The target is a putative pre-16S rRNA nuclease from Bacteriovoracales, possibly a single domain of it.

Target sequence: MNSPLPFHLETILAIDFGTKVTGIATYTPGSDPFPLLADRIINKGREQLIQAILERCEAEGVVHVVLGVPYLLDGKSSSMTEKVLKFGEQLKQAGVESLFFQDETLTTKEAEDRMLSSPRFNFKIDLKLIDSLSASIILEDFLSEKGHSF

The binder is a nanobody, with residues numbered sequentially rather than by an antibody scheme.

Starting sequence: QVQLVESGGGLVQAGGSLRLSCAASESTVSSYDMGWFRQAPGPEREFVATISGKRGRTYYRNSVKGRFTISRDNAKNTVYLQMNNMKPEDTAVYYCAASPPGWSIVEKNYDYWGQGTQVTVSS

The two are predicted to dock like this:
């Protein structure tokens, strides 16, 4: 009942990697009530993307990075699965000291469904927010698997 | 309290194979993400392989991909590392580890560790 919140007061940044656009969301358990839609980063090259993430981590005091990893519906890896896992290794090599992978197969579709069913988004897909909402879903799933309730 | 015990280490010639086992206390293998790390002479342990607890997703250090396979047997609460086509560079103490916080390739995210088993690959 009174277990400490996982990652209490440690800021987490979740990444929804995309070859063109990458979504970012942040959350500090015990401080934030729910994940914050932080940003989207247009991918102009791998080095630029990594540096943008590192700069955001420093600016927000991020302790842990969670990278969503998409798999095929039958559970097999795809070429995108391999690209994302390799991107995670590149983040570690670039200086990310705490990195988790989160198995997320349908995150973009879930973000679209939330927008289409929500008056907050006027029942429309908002292309400026979809990538960061997808990142927030990755973060929600990661923490929910650790027993966190929002 | 989680306890992890490695076994199966030993001496093997280059090109040979060896299988490590990690017996875990309680239902650790199905509940936690598990990994293998190794330490050659030098200051730091390095990541070798990891397997996620719920869905069994795997990830490997690039230098061992295609040669090593991590697997588990939940009924025996045991994680394995099958090491094929071994090279002298694989010589190290191999450690089994468990990560309650999540699936990771980062040593500091692992809370529970075995005492290690020596693997030596001769030329």
């Amino acid at each position: 009942m009174n277990s400490p919140l996982p990652f209490h007061l440690e800021t987490i940044l979740a990444i929804d990697f995309g070859t063109k656009v990458t979504g970012i969301a942040t959350y500090t358990p015990g401080s934030d009530p729910f994940p914050l839609l932080a940003d989207r980063i247009i991918n102009k090259g791998r080095e630029q993307l990594i540096q943008a993430i590192l700069e955001r981590c420093e600016a927000e005091g991020v302790v842990h990075v969670v990278l969503g990893v998409p798999y095929l519906l039958d559970g097999k890896s795809s070429s995108m699965t391999e690209k994302v896992l390799k991107f995670g290794e590149q983040l570690k090599q670039a200086g990310v000291e705490s990195l988790f992978f989160q198995d997320e197969t349908l995150t973009t579709k879930e973000a679209e469904d939330r927008m289409l069913s929500s008056p907050r988004f006027n029942f429309k897909i908002d292309l400026k927010l979809i990538d960061s909402l997808s990142a927030s879903i990755i973060l929600e799933d990661f923490l929910s698997e650790k027993g966190h309730s929002f | 309290q989680v306890q992890l015990v490695e076994s199966g280490g030993g001496l093997v010639q280059a090109g040979g194979s060896l299988r490590l086992s990690c017996a875990a206390s309680e239902s650790t293998v199905s509940s936690y993400d598990m990994g293998w790390f190794r330490q050659a002479p030098g200051p730091e342990r390095e990541f070798v392989a990891t397997i996620s607890g719920k869905r069994g997703r795997t990830y490997y250090r690039n230098s061992v991909k295609g040669r090593f396979t991590i697997s588990r047997d939940n009924a025996k609460n045991t994680v394995y590392l099958q090491m094929n086509n071994m090279k002298p560079e694989d010589t190290a103490v191999y450690y089994c580890a468990a990560s309650p916080p999540g699936w990771s390739i980062v040593e500091k995210n692992y809370d529970y560790w075995g005492q290690g088993t020596q693997v030596t690959v001769s030329s």

The site centres on the target strand from Ser98 to Asp103, beside the helix carrying Leu85, Glu89 and Lys92. The nanobody meets it mainly through its CDR2 and CDR3 loops. All structures and binding changes here are computed predictions, not measurements.

Is there any binding benefit from changing binder proline 100 to glycine, in CDR3?

Result: Yes, a predicted benefit, and this mutant becomes the current lead. Both residues only graze target Lys146, so contacts do not explain the gain. Glycine may let the loop settle in a way that proline's ring prevents.

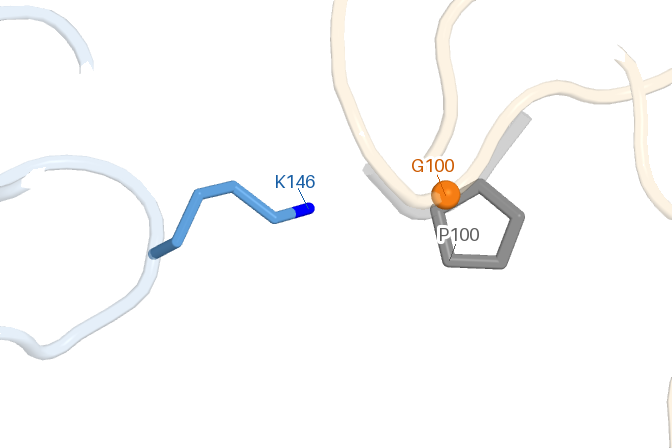
Proline 100 to glycine near target Lys146, with the old side chain gray, the new one orange and target residues blue. Throughout, dashed lines are the polar contacts of just the one model drawn; the text follows the consensus of the predictions, so the two can differ.

Does changing binder arginine 57 to serine, glycine 100 to alanine and isoleucine 105 to leucine weaken the interaction?

Result: Yes, the predicted interaction weakens sharply, with no reliable bound arrangement. In the current lead, binder Arg57 in CDR2 forms a salt bridge with target Asp103, which serine cannot do. Binder Ile105 rests against target Glu89, Lys92 and Phe101. Any of the substitutions could be responsible.

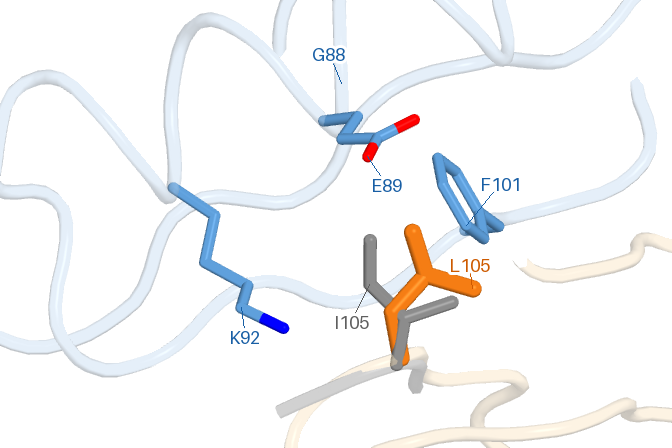
Isoleucine 105 to leucine, with target Gly88, Glu89, Lys92 and Phe101.

Does changing binder valine 106 to tryptophan leave affinity intact?

Result: No, predicted affinity drops. Valine touches target Lys92 and Leu99. Tryptophan keeps both, reaches Val96, Glu97 and Ser98, and hydrogen bonds to the backbone of Val96 and Glu97. The added contacts leave the decline unexplained.

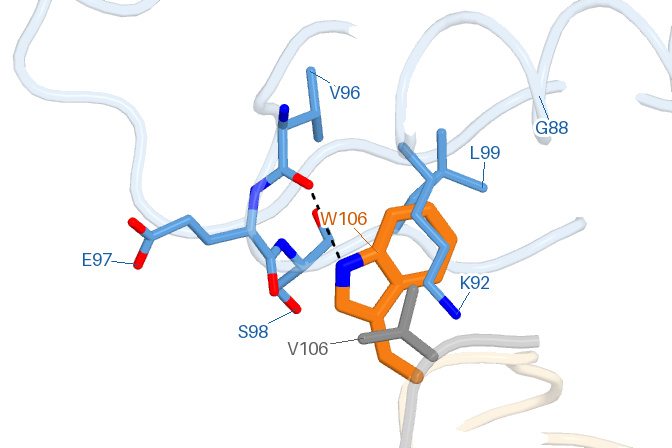
Valine 106 to tryptophan, with target Lys92 and Val96 through Leu99.

What would you expect from changing binder arginine 57 to threonine, proline 101 to tryptophan and asparagine 109 to glutamine?

Result: Expect weaker binding, with a shifted pose. Binder Thr57 hydrogen bonds to target Tyr71 but gives up Gly75 and Asp103, which binder Arg55 now contacts. Binder Trp101 leaves target Phe7 and Phe100 for Pro6 and Lys146, and binder Gln109 loses a hydrogen bond to the target's Leu99 backbone. These effects cannot be separated.

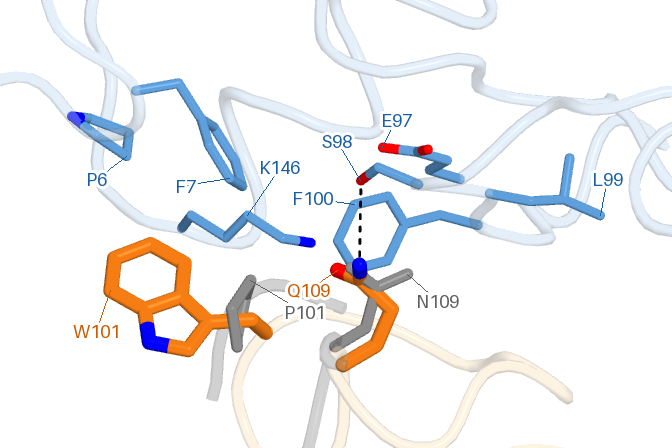
Proline 101 to tryptophan and asparagine 109 to glutamine, with target Pro6, Phe7, Glu97 through Phe100 and Lys146.

Is binding enhanced by changing binder tyrosine 59 to leucine, in CDR2?

Result: No, predicted binding is essentially unaltered, and the current lead stays. Leucine keeps the contact with target Leu85 and trades Glu89 for Phe101, while small gains and losses elsewhere may cancel out. Either side chain seems able to cover this greasy patch.

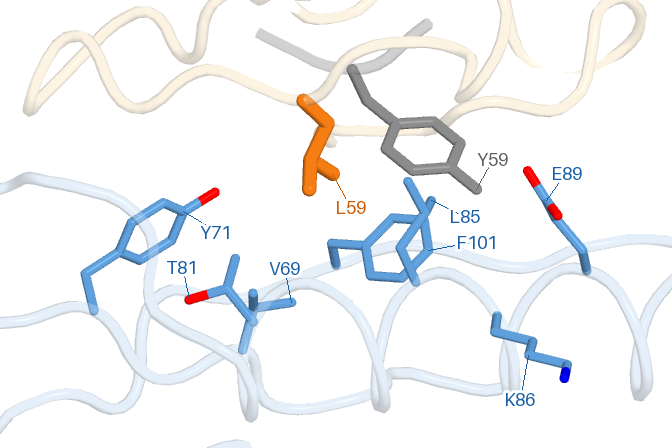
Tyrosine 59 to leucine, with target residues including Leu85, Glu89 and Phe101.

Any binding benefit from changing binder glycine 102 to methionine?

Result: None. It is a large predicted liability, leaving no dependable pose. Glycine lies just within reach of target Phe100 and Phe142. There may be no room for a long side chain, or the loop may need glycine's backbone freedom.

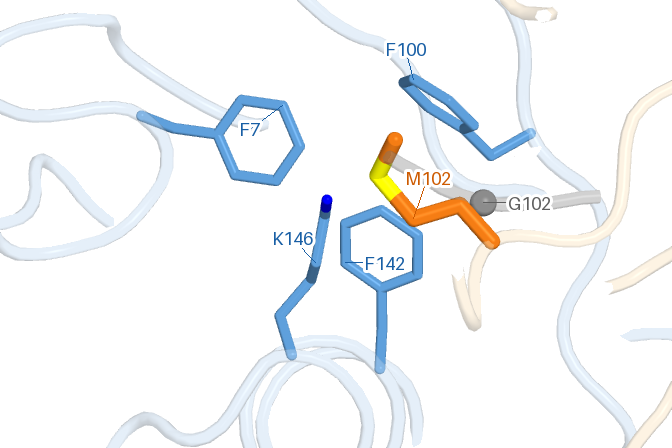
Glycine 102 to methionine, with target Phe7, Phe100, Phe142 and Lys146.

Does changing binder tryptophan 103 to isoleucine weaken the interaction?

Result: Yes, greatly, in the prediction, and the binder finds no convincing placement. Tryptophan lies against target Phe101, and their backbones share a hydrogen bond. Isoleucine could in principle make that bond, so the broad aromatic ring is probably what is missed.

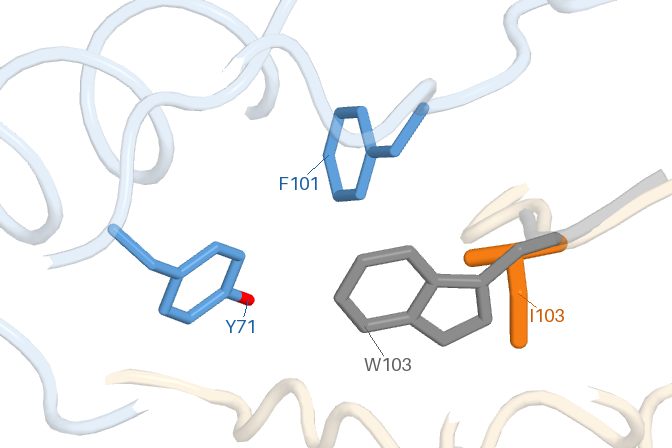
Tryptophan 103 to isoleucine, with target Tyr71 and Phe101.

Does changing binder proline 101 to alanine leave affinity intact?

Result: Predicted affinity actually increases by a large margin, making this mutant the current lead. Alanine touches target Phe7 and Phe100 just as proline does, and binder Arg57 gains a contact with target Gly75. So little changes that relief of a backbone constraint is a plausible cause.

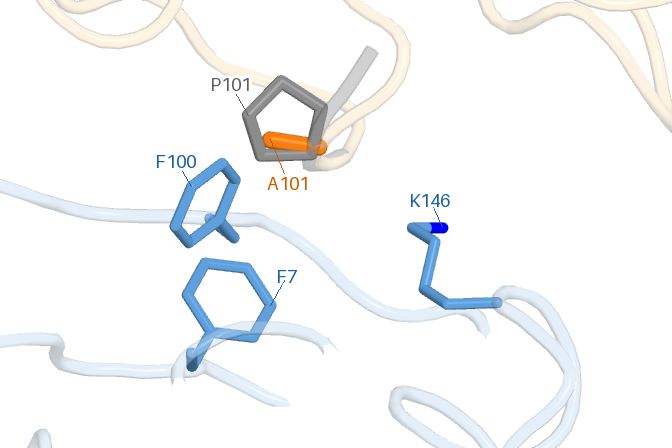
Proline 101 to alanine, with target Phe7, Phe100 and Lys146.

What would you expect from changing binder tryptophan 103 to isoleucine now that Ala101 is in place?

Result: Expect far weaker binding, again without a trustworthy pose. The altered loop apparently still depends on tryptophan's fit against target Phe101.

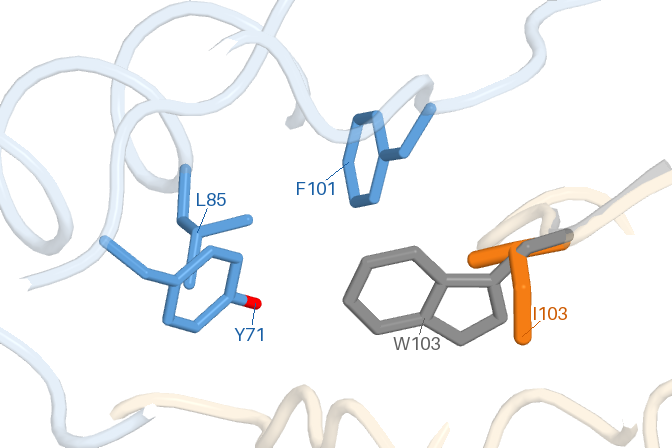
Tryptophan 103 to isoleucine, with target Tyr71, Leu85 and Phe101.

Is binding enhanced by changing binder asparagine 109 to glutamine alone?

Result: No, predicted binding is greatly diminished. Glutamine keeps the contacts with target Ser98 and Phe100, but its hydrogen bond to the target backbone moves from Leu99 to Glu97. Binder Arg57, Ala101 and Ser104 also lose contacts, suggesting that the longer side chain unsettles the wider interface.

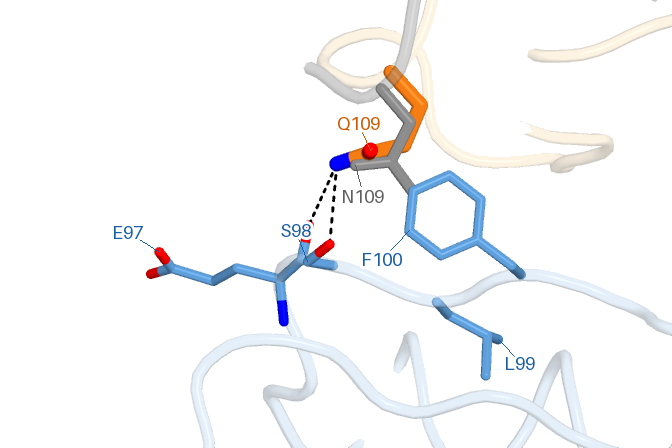
Asparagine 109 to glutamine, with target Glu97 through Phe100.

Any binding benefit from changing binder glycine 100 to tyrosine?

Result: None. It is a predicted liability. Tyrosine, like glycine, only brushes target Lys146, so its ring adds no useful contact. Since glycine also outperforms proline here, flexibility may be what counts.

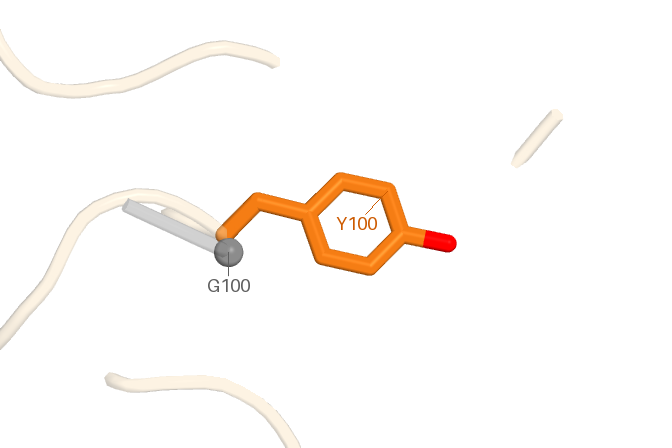
Glycine 100 to tyrosine, with no target residue close enough to be drawn.

Does changing binder arginine 57 to tyrosine, tryptophan 103 to leucine and tyrosine 110 to phenylalanine weaken the interaction?

Result: Yes, the predicted loss is large, and no credible complex forms. The mutant removes both a charge pairing with target Asp103 and the ring against target Phe101, while binder Tyr110 has no steady target contact to lose. Replacing the tryptophan might suffice, though this mutant cannot show that.

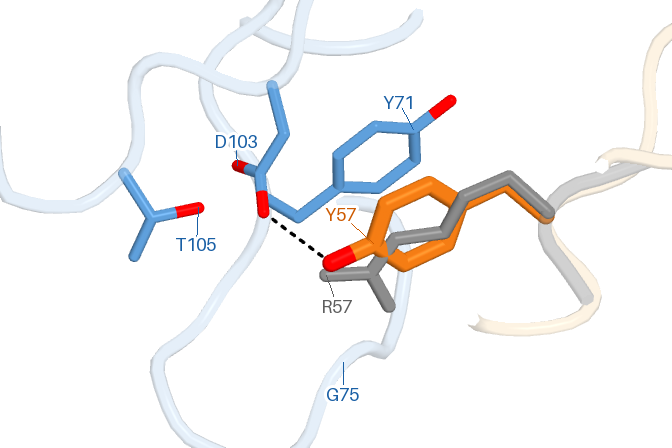
Arginine 57 to tyrosine, with target Tyr71, Gly75, Asp103 and Thr105.

Does changing binder aspartate 33 to asparagine, alanine 101 to leucine and asparagine 109 to alanine leave affinity intact?

Result: No, predicted affinity drops steeply. Binder position 33, in CDR1, stays clear of the target. Binder Leu101 keeps target Phe7 and Phe100 and adds a backbone hydrogen bond to Lys146. Binder Ala109 loses the hydrogen bonds to target Ser98 and Leu99, a likely but unisolated cause. The salt bridge from binder Lys65 to target Glu82 also goes.

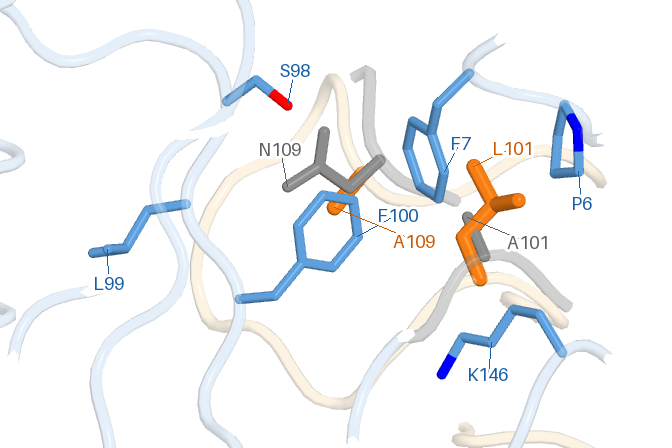
Alanine 101 to leucine and asparagine 109 to alanine, with target Pro6, Phe7, Ser98 through Phe100 and Lys146.

What would you expect from changing binder glycine 53 to serine, alanine 101 to arginine and valine 106 to tryptophan?

Result: Expect stronger binding, and this mutant becomes the current lead. Binder Ser53 makes no steady target contact, but its neighbour Lys54 gains a salt bridge with target Glu145. Binder Arg101 retains target Phe7 and Phe100, so this position need not be small. Binder Trp106 again spreads over target Lys92 and Val96 through Leu99. Since that substitution hurts alone in an earlier lead, the credit belongs to the combination.

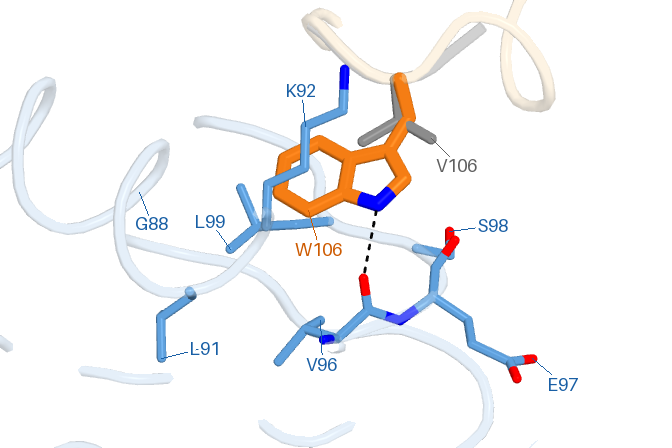
Valine 106 to tryptophan, with target residues including Lys92 and Val96 through Leu99.

Is binding enhanced by changing binder serine 52 to asparagine, in CDR2?

Result: No, predicted binding is essentially unaltered, so serine stays. Neither small polar residue makes lasting contact with the target.

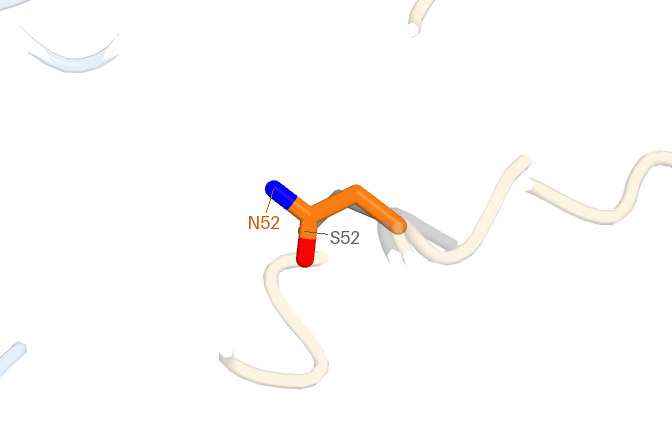
Serine 52 to asparagine, with no target residue close enough to be drawn.

Any binding benefit from changing binder asparagine 109 to serine?

Result: None. It is a large predicted liability. Serine still touches target Phe100 but loses the hydrogen bonds to Ser98 and the Leu99 backbone. Binder Ile105 and Trp106 also lose hydrogen bonds, to target Lys92 and Val96. With glutamine seemingly too long and serine too short, asparagine appears to have the reach this strand requires.

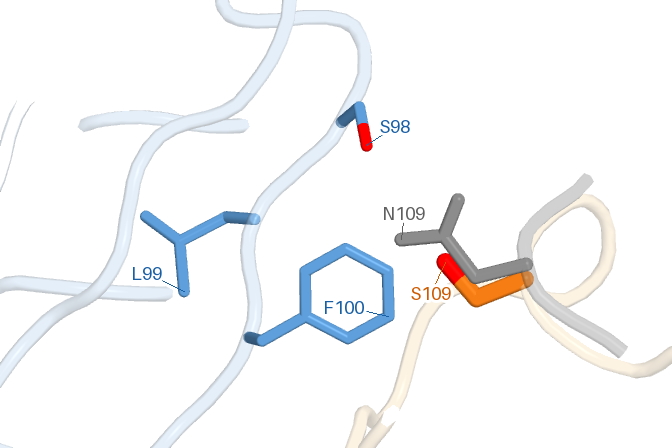
Asparagine 109 to serine, with target Ser98, Leu99 and Phe100.

The best design overall carries Ser53, Gly100, Arg101 and Trp106. It is predicted to bind far better than the starting nanobody, with a confidently modelled interface.

Final sequence: QVQLVESGGGLVQAGGSLRLSCAASESTVSSYDMGWFRQAPGPEREFVATISSKRGRTYYRNSVKGRFTISRDNAKNTVYLQMNNMKPEDTAVYYCAASGRGWSIWEKNYDYWGQGTQVTVSS

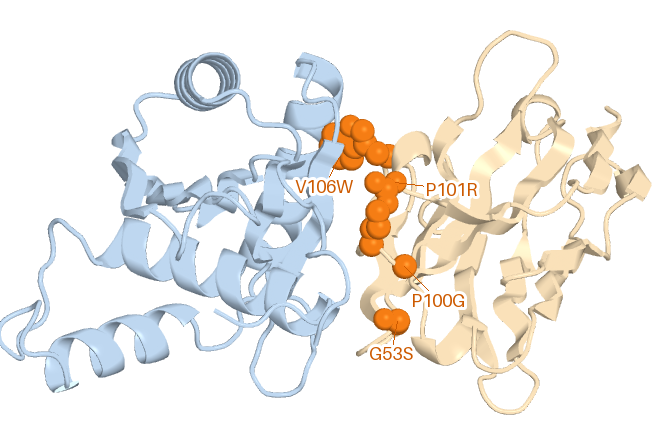
The final complex, with the target pale blue, the binder pale orange and side chains that differ from the start as orange spheres.

What does this target want from a binder? The predictions favor a CDR3 laid along its strand, with binder Trp103 providing a broad aromatic ring against target Phe101, and binder Asn109 a short amide that bonds to target Ser98 and Leu99. They favor glycine at binder positions 100 and 102. At binder position 101, against target Phe7 and Phe100, alanine is preferred to proline, and arginine works in combination.

Around this core, the best model keeps binder Ile105 against the target helix and positive side chains facing acidic ones: binder Arg55 and Arg57 at target Asp103, binder Lys54 at target Glu145, and binder Lys108 at target Glu97. None of these is tested alone. Binder positions 52 and 59 tolerate the substitutions tried.

The predictions argue against replacing binder Trp103 with a branched aliphatic residue, changing the length of Asn109, or adding bulk at 100 and 102. They also caution against judging by contacts alone, since binder Trp106 touches more of the target in both settings but belongs to an improved design in only one.